The target was a BrnT family toxin from Alphaproteobacteria.

Target sequence: MQIDYDHKKRDSNLEKHGVDFLVAALIFENTTLTKEDTRKDYGEQRFISLGSVDGDVYSVTHTERDGRIRIISAWKGGRKEHDEYQKHIAR

Starting nanobody, numbered sequentially along its chain: QLQLVESGGGLVQAGGSLRLSCTASGSVDLMGWFRQGPGKEREFVASISWESGSTYYVDSVKGRFTISRDNAKNTLYLQMNSLKSEDTAVYYCAALPVRDTPGELHWGKGTRVTVSS

The predicted pose of the binder on its target:
Amino acid sequence: MQIDYDHKKRDSNLEKHGVDFLVAALIFENTTLTKEDTRKDYGEQRFISLGSVDGDVYSVTHTERDGRIRIISAWKGGRKEHDEYQKHIAR
Amino acid sequence: QLQLVESGGGLVQAGGSLRLSCTASGSVDLMGWFRQGPGKEREFVASISWESGSTYYVDSVKGRFTISRDNAKNTLYLQMNSLKSEDTAVYYCAALPVRDTPGELHWGKGTRVTVSS
Repeated sequence: MQIDYDHKKRDSNLEKHGVDFLVAALIFENTTLTKEDTRKDYGEQRFISLGSVDGDVYSVTHTERDGRIRIISAWKGGRKEHDEYQKHIAR
Repeated sequence: QLQLVESGGGLVQAGGSLRLSCTASGSVDLMGWFRQGPGKEREFVASISWESGSTYYVDSVKGRFTISRDNAKNTLYLQMNSLKSEDTAVYYCAALPVRDTPGELHWGKGTRVTVSS
């Protein structure tokens, strides 16, 4: 799985959410729950993936192109995201 | 092919210090340390941006661990002070290559740290 990101977005995400993109990349090494992000028209297809790192669930917004994941933003999930992820991996 | 080689692990008494090193064989952009304790999943420890020097730490190591880099030697460091038994783990270096080139997350083979009382 190839991963890239914008450096300014990485720094901004650390300031806003306290989550480094190195950690966000790790969710893609395991099972993820991925949905298309349709919250608005971004001019490109975007996804939100839930995944687990060290027992915590993270939400990662990304695009996908030619087998490459571009990380746009990431934050630690709350109770809702944790419950949704756990339900997914229990199936 | 990017290679990451860790060193500096060993046996140390609680309250002691160790410094880990990780030398990269090629261009990197984002590097960090992860660790895996006995019977546990791998967890994030600390990261640093190679370009900006911006650092980030997991809460359990803040104030005790310091991540740094030496650009000339292409080497990442983790200074670990005030070590606790909970810090016992295999420590892994991880890197994403230069951002304008699509790249995989790369891992070192790990270096073992054992903290005894």

All structures and outcomes were computed rather than measured, with each mutation's effect inferred from the predicted interface.

Once the binder's leucine 30 was mutated to arginine, the predicted interaction weakened. Leu30 had rested against target Tyr5, Arg10, Asp20, Phe21 and Leu22, whereas the mutant could not be placed reliably. A positive charge probably suited neither the hydrophobic side chains there nor the nearby Arg10.

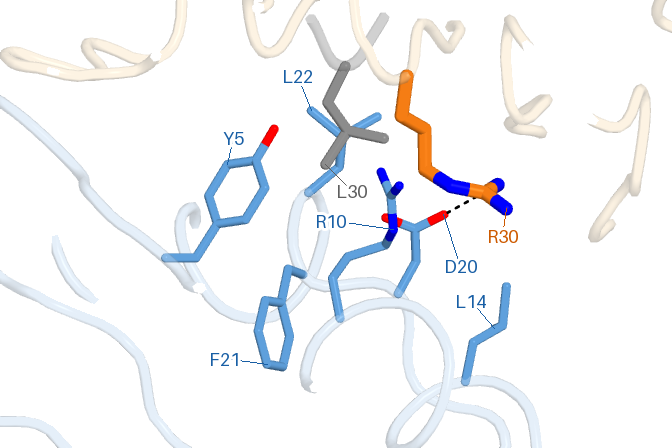
Leucine 30 to arginine, with the old side chain gray, the new one orange, and target residues including Tyr5, Arg10, Phe21 and Leu22 blue. Dashes in these pictures mark polar contacts in a single prediction; a bond that most other predictions lack is treated as absent in the text.

The serine 49 to aspartate mutant, built from the starting design, was predicted to be a far stronger binder and became the incumbent. Ser49 had hydrogen-bonded to target His7. Asp49 kept that bond, packed against the histidine and also bonded to target Tyr5, plausibly because a carboxylate can accept hydrogen bonds from several donors. Elsewhere, binder Arg99 gained a salt bridge to target Asp4.

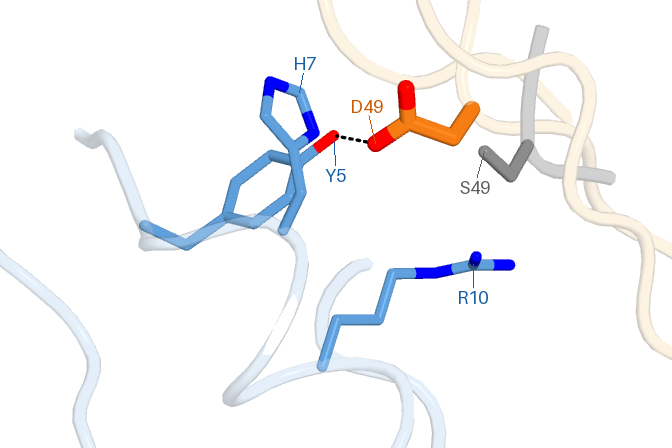
Serine 49 to aspartate, beside target Tyr5, His7 and Arg10.

Under arginine 99 to leucine and glycine 103 to leucine, the modelled interface became much weaker. Arg99 had made the salt bridge to target Asp4 and a backbone hydrogen bond to target Arg68. Leu99 only grazed the target, while Leu103 settled against target Gln2. Either the lost charge or the bulk replacing a flexible glycine could have been responsible.

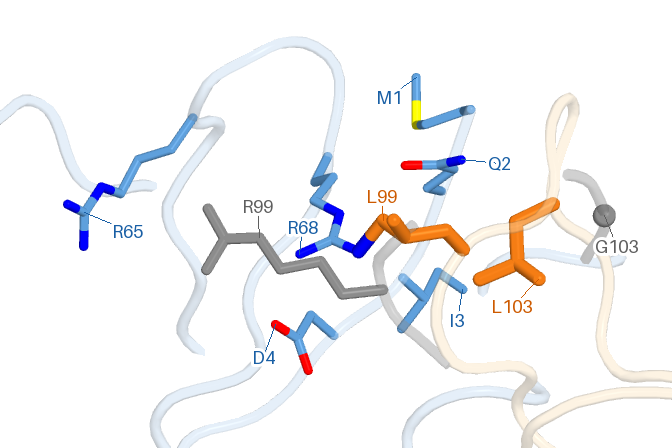
Arginine 99 and glycine 103 to leucine, near target Gln2, Asp4 and Arg68.

With leucine 30 to aspartate in place, predicted engagement of the target was far worse than the incumbent's. No dependable pose emerged to replace leucine's packing against target Tyr5, Arg10, Phe21 and Leu22. Since both charges had now fared poorly here, the patch appeared to need a nonpolar partner.

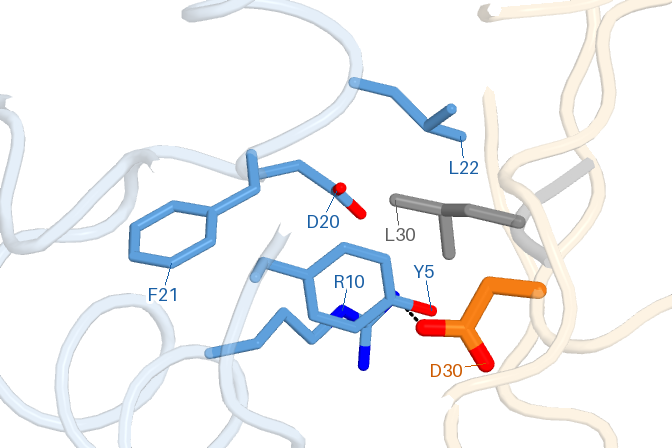
Leucine 30 to aspartate, among target Tyr5, Arg10, Phe21 and Leu22.

Where threonine 55 to lysine and glycine 103 to methionine were combined, computed affinity fell sharply. Lys55 found no lasting partner. Met103 packed against target Asp4 and formed a main-chain hydrogen bond with target Ile3, but binder Arg99 lost its salt bridge. New contacts thus did not guarantee a better interface, although neither mutation could be blamed alone.

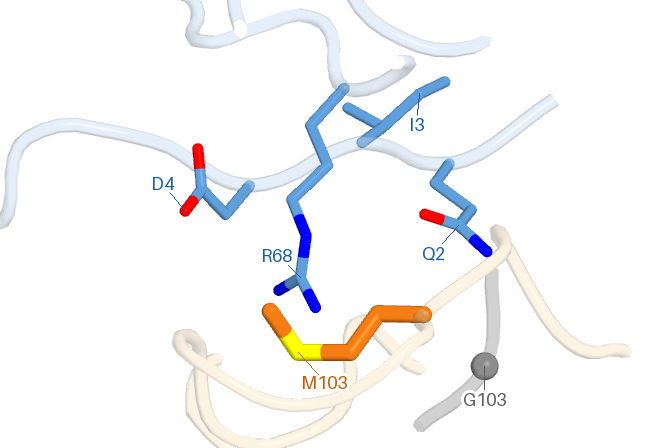
Glycine 103 to methionine near target Ile3 and Asp4, with the old binder laid onto the new pose.

Relative to the incumbent, serine 47 to arginine with serine 54 to glutamine was predicted to strongly disfavor complex formation. Ser47 had hydrogen-bonded to target Arg10 and Asp20, and Ser54 to target Asp11 and, through the backbone, Arg10. The mutant had no trustworthy placement. Longer side chains at one or both positions may have overshot this close polar network.

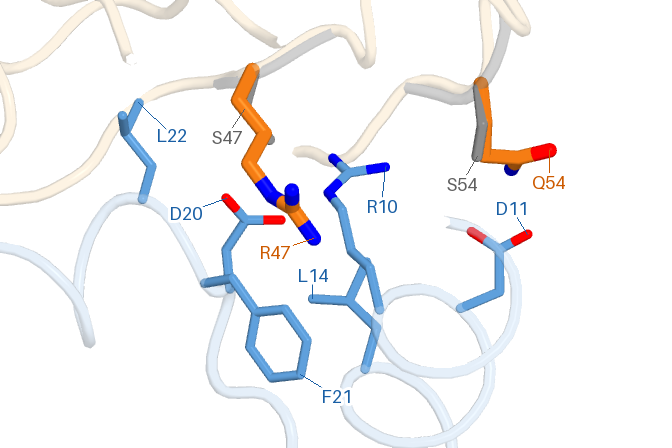
Serine 47 to arginine and serine 54 to glutamine, laid onto the earlier pose near target Arg10, Asp11 and Asp20.

Once tyrosine 56 to asparagine and leucine 96 to arginine were introduced, the predicted interaction weakened greatly. Tyr56 had covered target Leu14, and Leu96 had lain against target Ile3 and Ala25. Both mutations offered strongly polar groups to nonpolar surfaces, a likely reason why the mutant's position on the target was left uncertain.

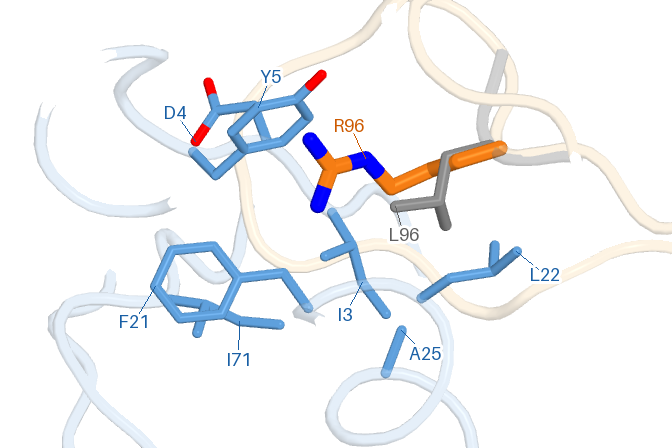
Leucine 96 to arginine, laid onto the earlier pose near target Ile3, Tyr5 and Ala25.

The glutamate 104 to glycine mutant was computed to be a much stronger binder than the incumbent, and replaced it, carrying Asp49 along. Glu104 had only brushed target Met1, whereas Gly104 made a backbone-to-backbone hydrogen bond with it. That bond may have helped, but so might simply removing a long, charged side chain that had no useful partner.

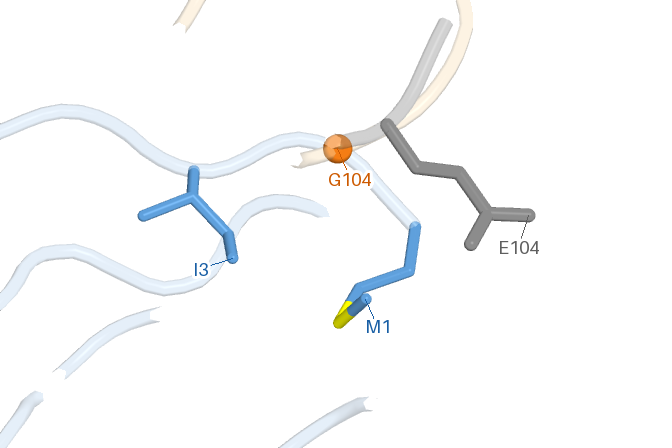
Glutamate 104 to glycine, beside target Met1 and Ile3.

Under threonine 101 to glutamine, the modelled interface became neither clearly stronger nor weaker, and the incumbent stayed. Thr101 had a backbone hydrogen bond to target Gln2, which Gln101 scarcely reached. Losing it at no evident cost suggested that this contact carried little of the interface.

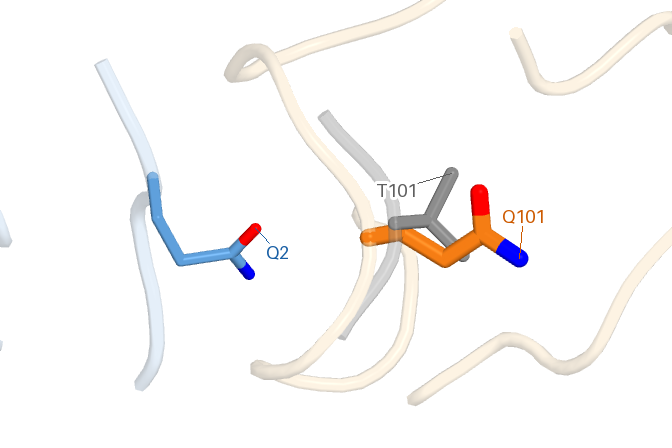
Threonine 101 to glutamine, beside target Gln2.

With serine 47 to asparagine and alanine 94 to leucine in place, the target was predicted to be engaged far less well. Asn47 retained the hydrogen bonds to target Arg10 and Asp20, and Leu94 added packing against target Leu22 and Leu26, so the local contacts did not explain the result. The extra bulk may have shifted the binder, whose Glu41, Arg42 and Tyr56 each lost some packing.

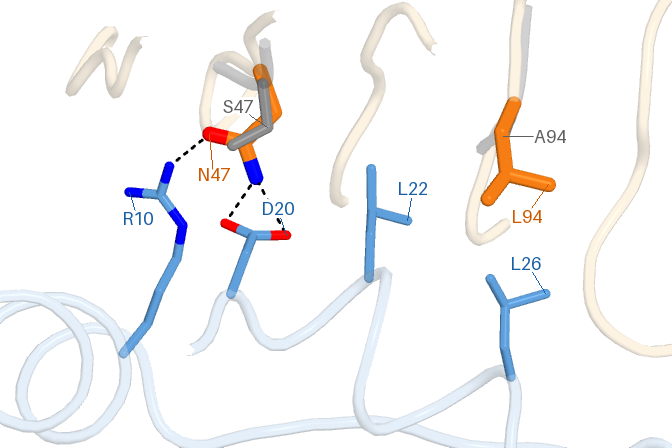
Serine 47 to asparagine and alanine 94 to leucine, with target Arg10, Asp20, Leu22 and Leu26.

Where tyrosine 56 was changed to leucine, expected affinity dropped steeply. The tyrosine had packed against target Leu14 and Gly18 and hydrogen-bonded to the Gly18 backbone. Leu56 still reached Leu14 but lost Gly18 and lay against the target's charged Asp20. Hydrophobicity alone seemed insufficient here: tyrosine also supplied a flat ring, longer reach and a hydroxyl.

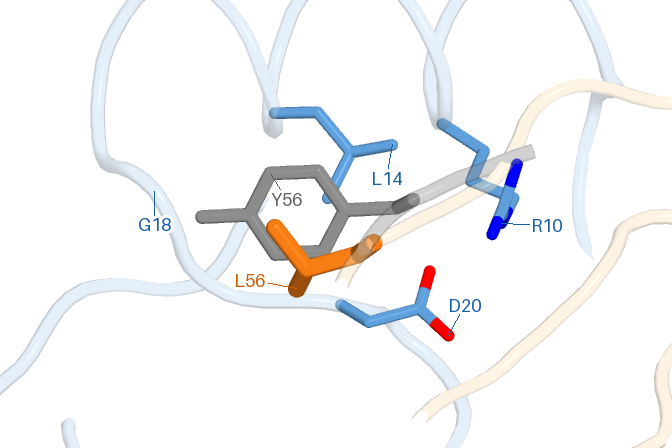
Tyrosine 56 to leucine, near target Leu14, Gly18 and Asp20.

Relative to the incumbent, aspartate 49 to glycine seemed to disfavor the modelled complex. Asp49's hydrogen bonds to target Tyr5 and His7 disappeared, leaving only a glancing contact with target Arg10, and binder Glu51 lost its own bond to His7. Without a side chain, the position presumably had little to offer these polar groups.

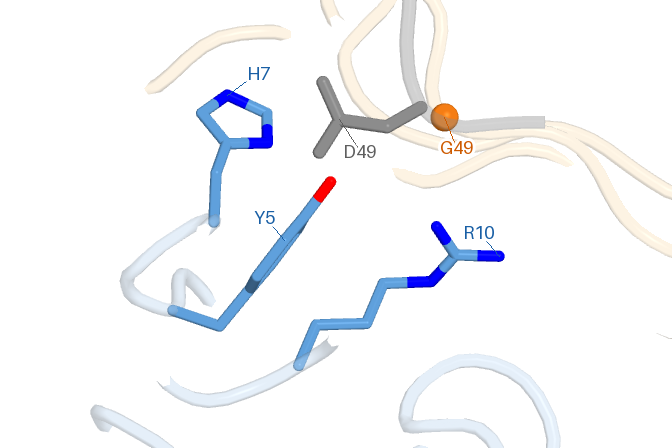
Aspartate 49 to glycine, near target Tyr5, His7 and Arg10.

A mutant combining valine 98 to alanine with glycine 104 to serine was built from the incumbent. It was the stronger predicted binder, and both mutations were carried forward. Val98 had lacked a steady contact, and Ala98 just brushed target Gln2, while Ser104 gave up the backbone bond to target Met1. Binder Leu105 gained packing against target Ala25, but Asp49 lost its hold on target His7. These contacts did not readily explain the gain, though they suggested that neither lost bond was essential.

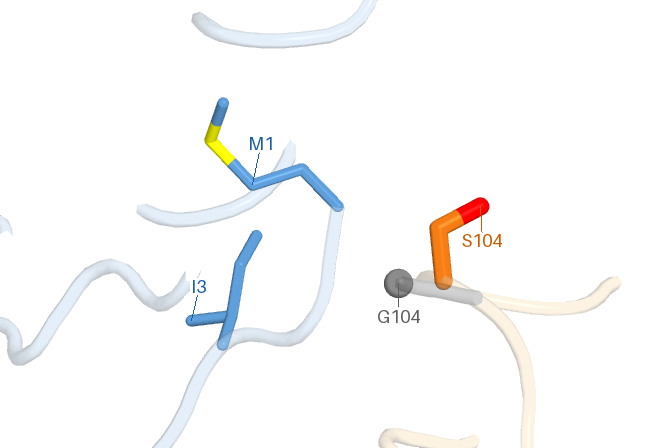
Glycine 104 to serine, beside target Met1 and Ile3.

Under threonine 55 to aspartate and tyrosine 56 to isoleucine, the computed interface became weaker. Thr55 had hardly touched target Arg10, and Asp55 made no consistent contact. Ile56 behaved as leucine had, meeting target Leu14 and Asp20 while losing Gly18. This fitted a preference for tyrosine, although the added negative charge could also have contributed.

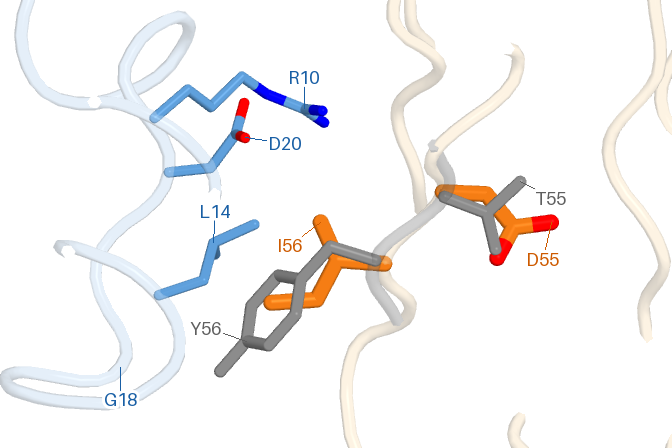
Tyrosine 56 to isoleucine and threonine 55 to aspartate, with target Arg10, Leu14, Gly18 and Asp20.

With serine 47 to tyrosine in place, predicted engagement was far poorer than the incumbent's. Serine's hydroxyl had been within hydrogen-bonding reach of target Arg10 and Asp20, and the mutant yielded no convincing pose. Tyrosine carries its hydroxyl beyond a large ring, so this single mutation pointed to limited room at position 47.

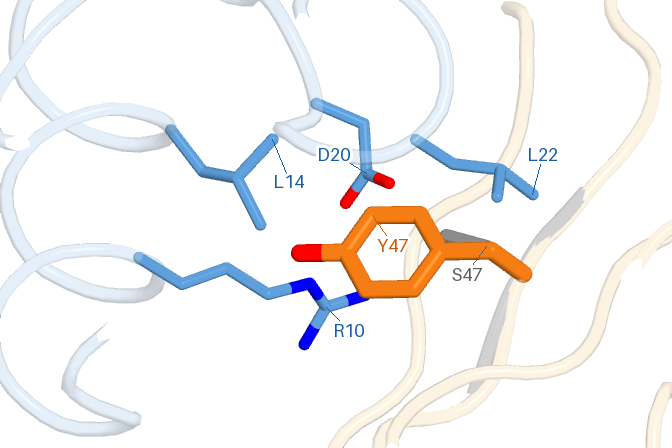
Serine 47 to tyrosine, laid onto the earlier pose near target Arg10, Leu14, Asp20 and Leu22.

Where valine 28 to threonine and arginine 99 to lysine were made, predicted affinity was roughly preserved, and the incumbent was kept. Position 28 had no stable target contact before or after. Lys99 lacked arginine's salt bridge to target Asp4 and only skimmed target Gln2 and Arg68. The bridge therefore looked dispensable, and an unlikely sole cause of the earlier declines in which it had vanished.

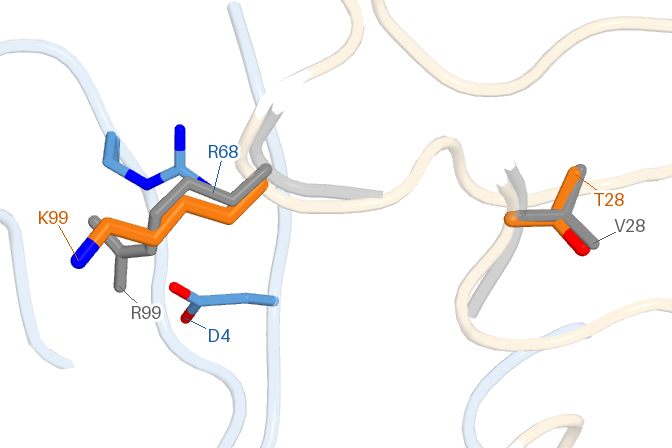
Arginine 99 to lysine and valine 28 to threonine, with target Asp4 and Arg68.

Relative to the incumbent, aspartate 49 to tyrosine was predicted to disfavor complex formation heavily. Tyr49 traded the hydrogen bond to target Tyr5 for packing against target Tyr5, His7 and Arg10 and a bond to the His7 backbone. Meanwhile binder Leu30 lost contact with Arg10, and binder Asp29 rearranged its hydrogen bonds. The ring may have disturbed its neighbors while failing to replace the carboxylate.

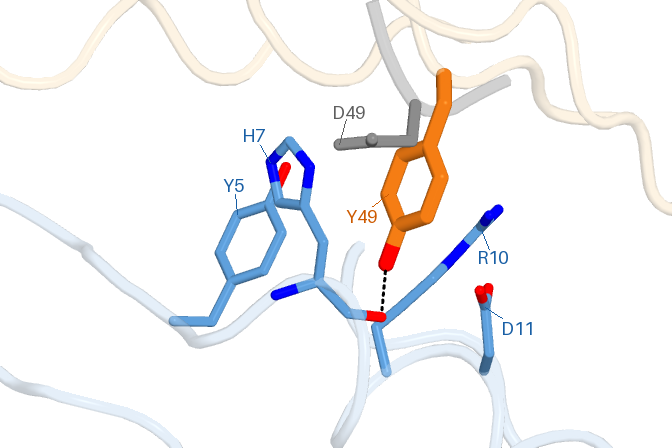
Aspartate 49 to tyrosine, among target Tyr5, His7, Arg10 and Asp11.

Once proline 97 was mutated to leucine, the modelled interaction weakened markedly. Pro97 had made only faint contact with target Ile3, and Leu97 made none that lasted, so direct contacts explained little. Proline restricts the backbone and may have held this binder loop in shape, an idea consistent with nearby Arg99 losing its packing against target Arg68.

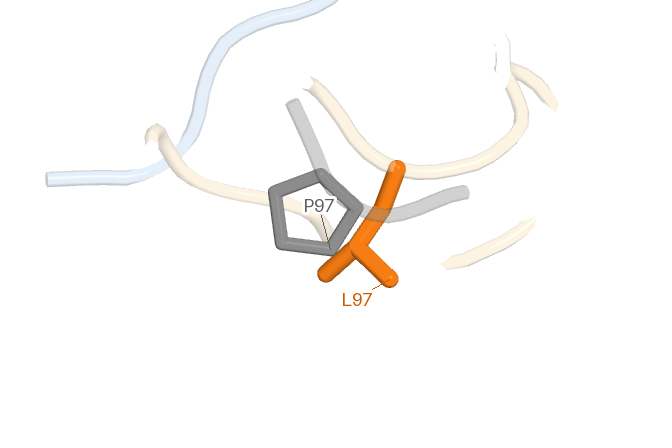
Proline 97 to leucine, with no target residue close enough to be drawn.

The best design overall carried serine 49 to aspartate, valine 98 to alanine and glutamate 104 to serine, the last by way of glycine. It was predicted to bind far better than the starting nanobody, with a confidently modelled interface.

Final sequence: QLQLVESGGGLVQAGGSLRLSCTASGSVDLMGWFRQGPGKEREFVASIDWESGSTYYVDSVKGRFTISRDNAKNTLYLQMNSLKSEDTAVYYCAALPARDTPGSLHWGKGTRVTVSS

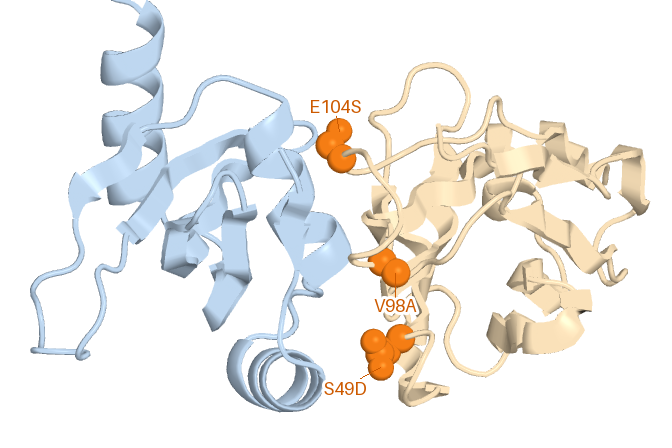
The whole final complex, with the target pale blue, the binder pale orange and the side chains that differ from the start as orange spheres.

Taken together, the predictions favored a binder that covered the target's hydrophobic surface with nonpolar side chains. Leu30 met target Tyr5, Phe21 and Leu22, and Leu96 met target Ile3, Tyr5 and Ala25. Binder Phe34, Phe44, Leu105 and Trp107, none of them varied, lined the target helix that includes Val23 and Leu26. The polar contacts favored particular shapes: a small serine at 47 for target Arg10 and Asp20, aspartate at 49 for target Tyr5, and tyrosine at 56 to span target Leu14 and the Gly18 backbone. In the binder loop facing the target's N-terminus, they favored proline at 97 and a small, uncharged residue at 104.

The predictions disfavored either charge at binder position 30, bulk at 47, glycine or tyrosine at 49, and aliphatic replacements at 56. Larger residues at 54, 94 and 103 and charges at 55 and 96 also fared poorly, but were tested only alongside other mutations. Glutamine at 101 was tolerated, as was lysine at 99 together with threonine at 28.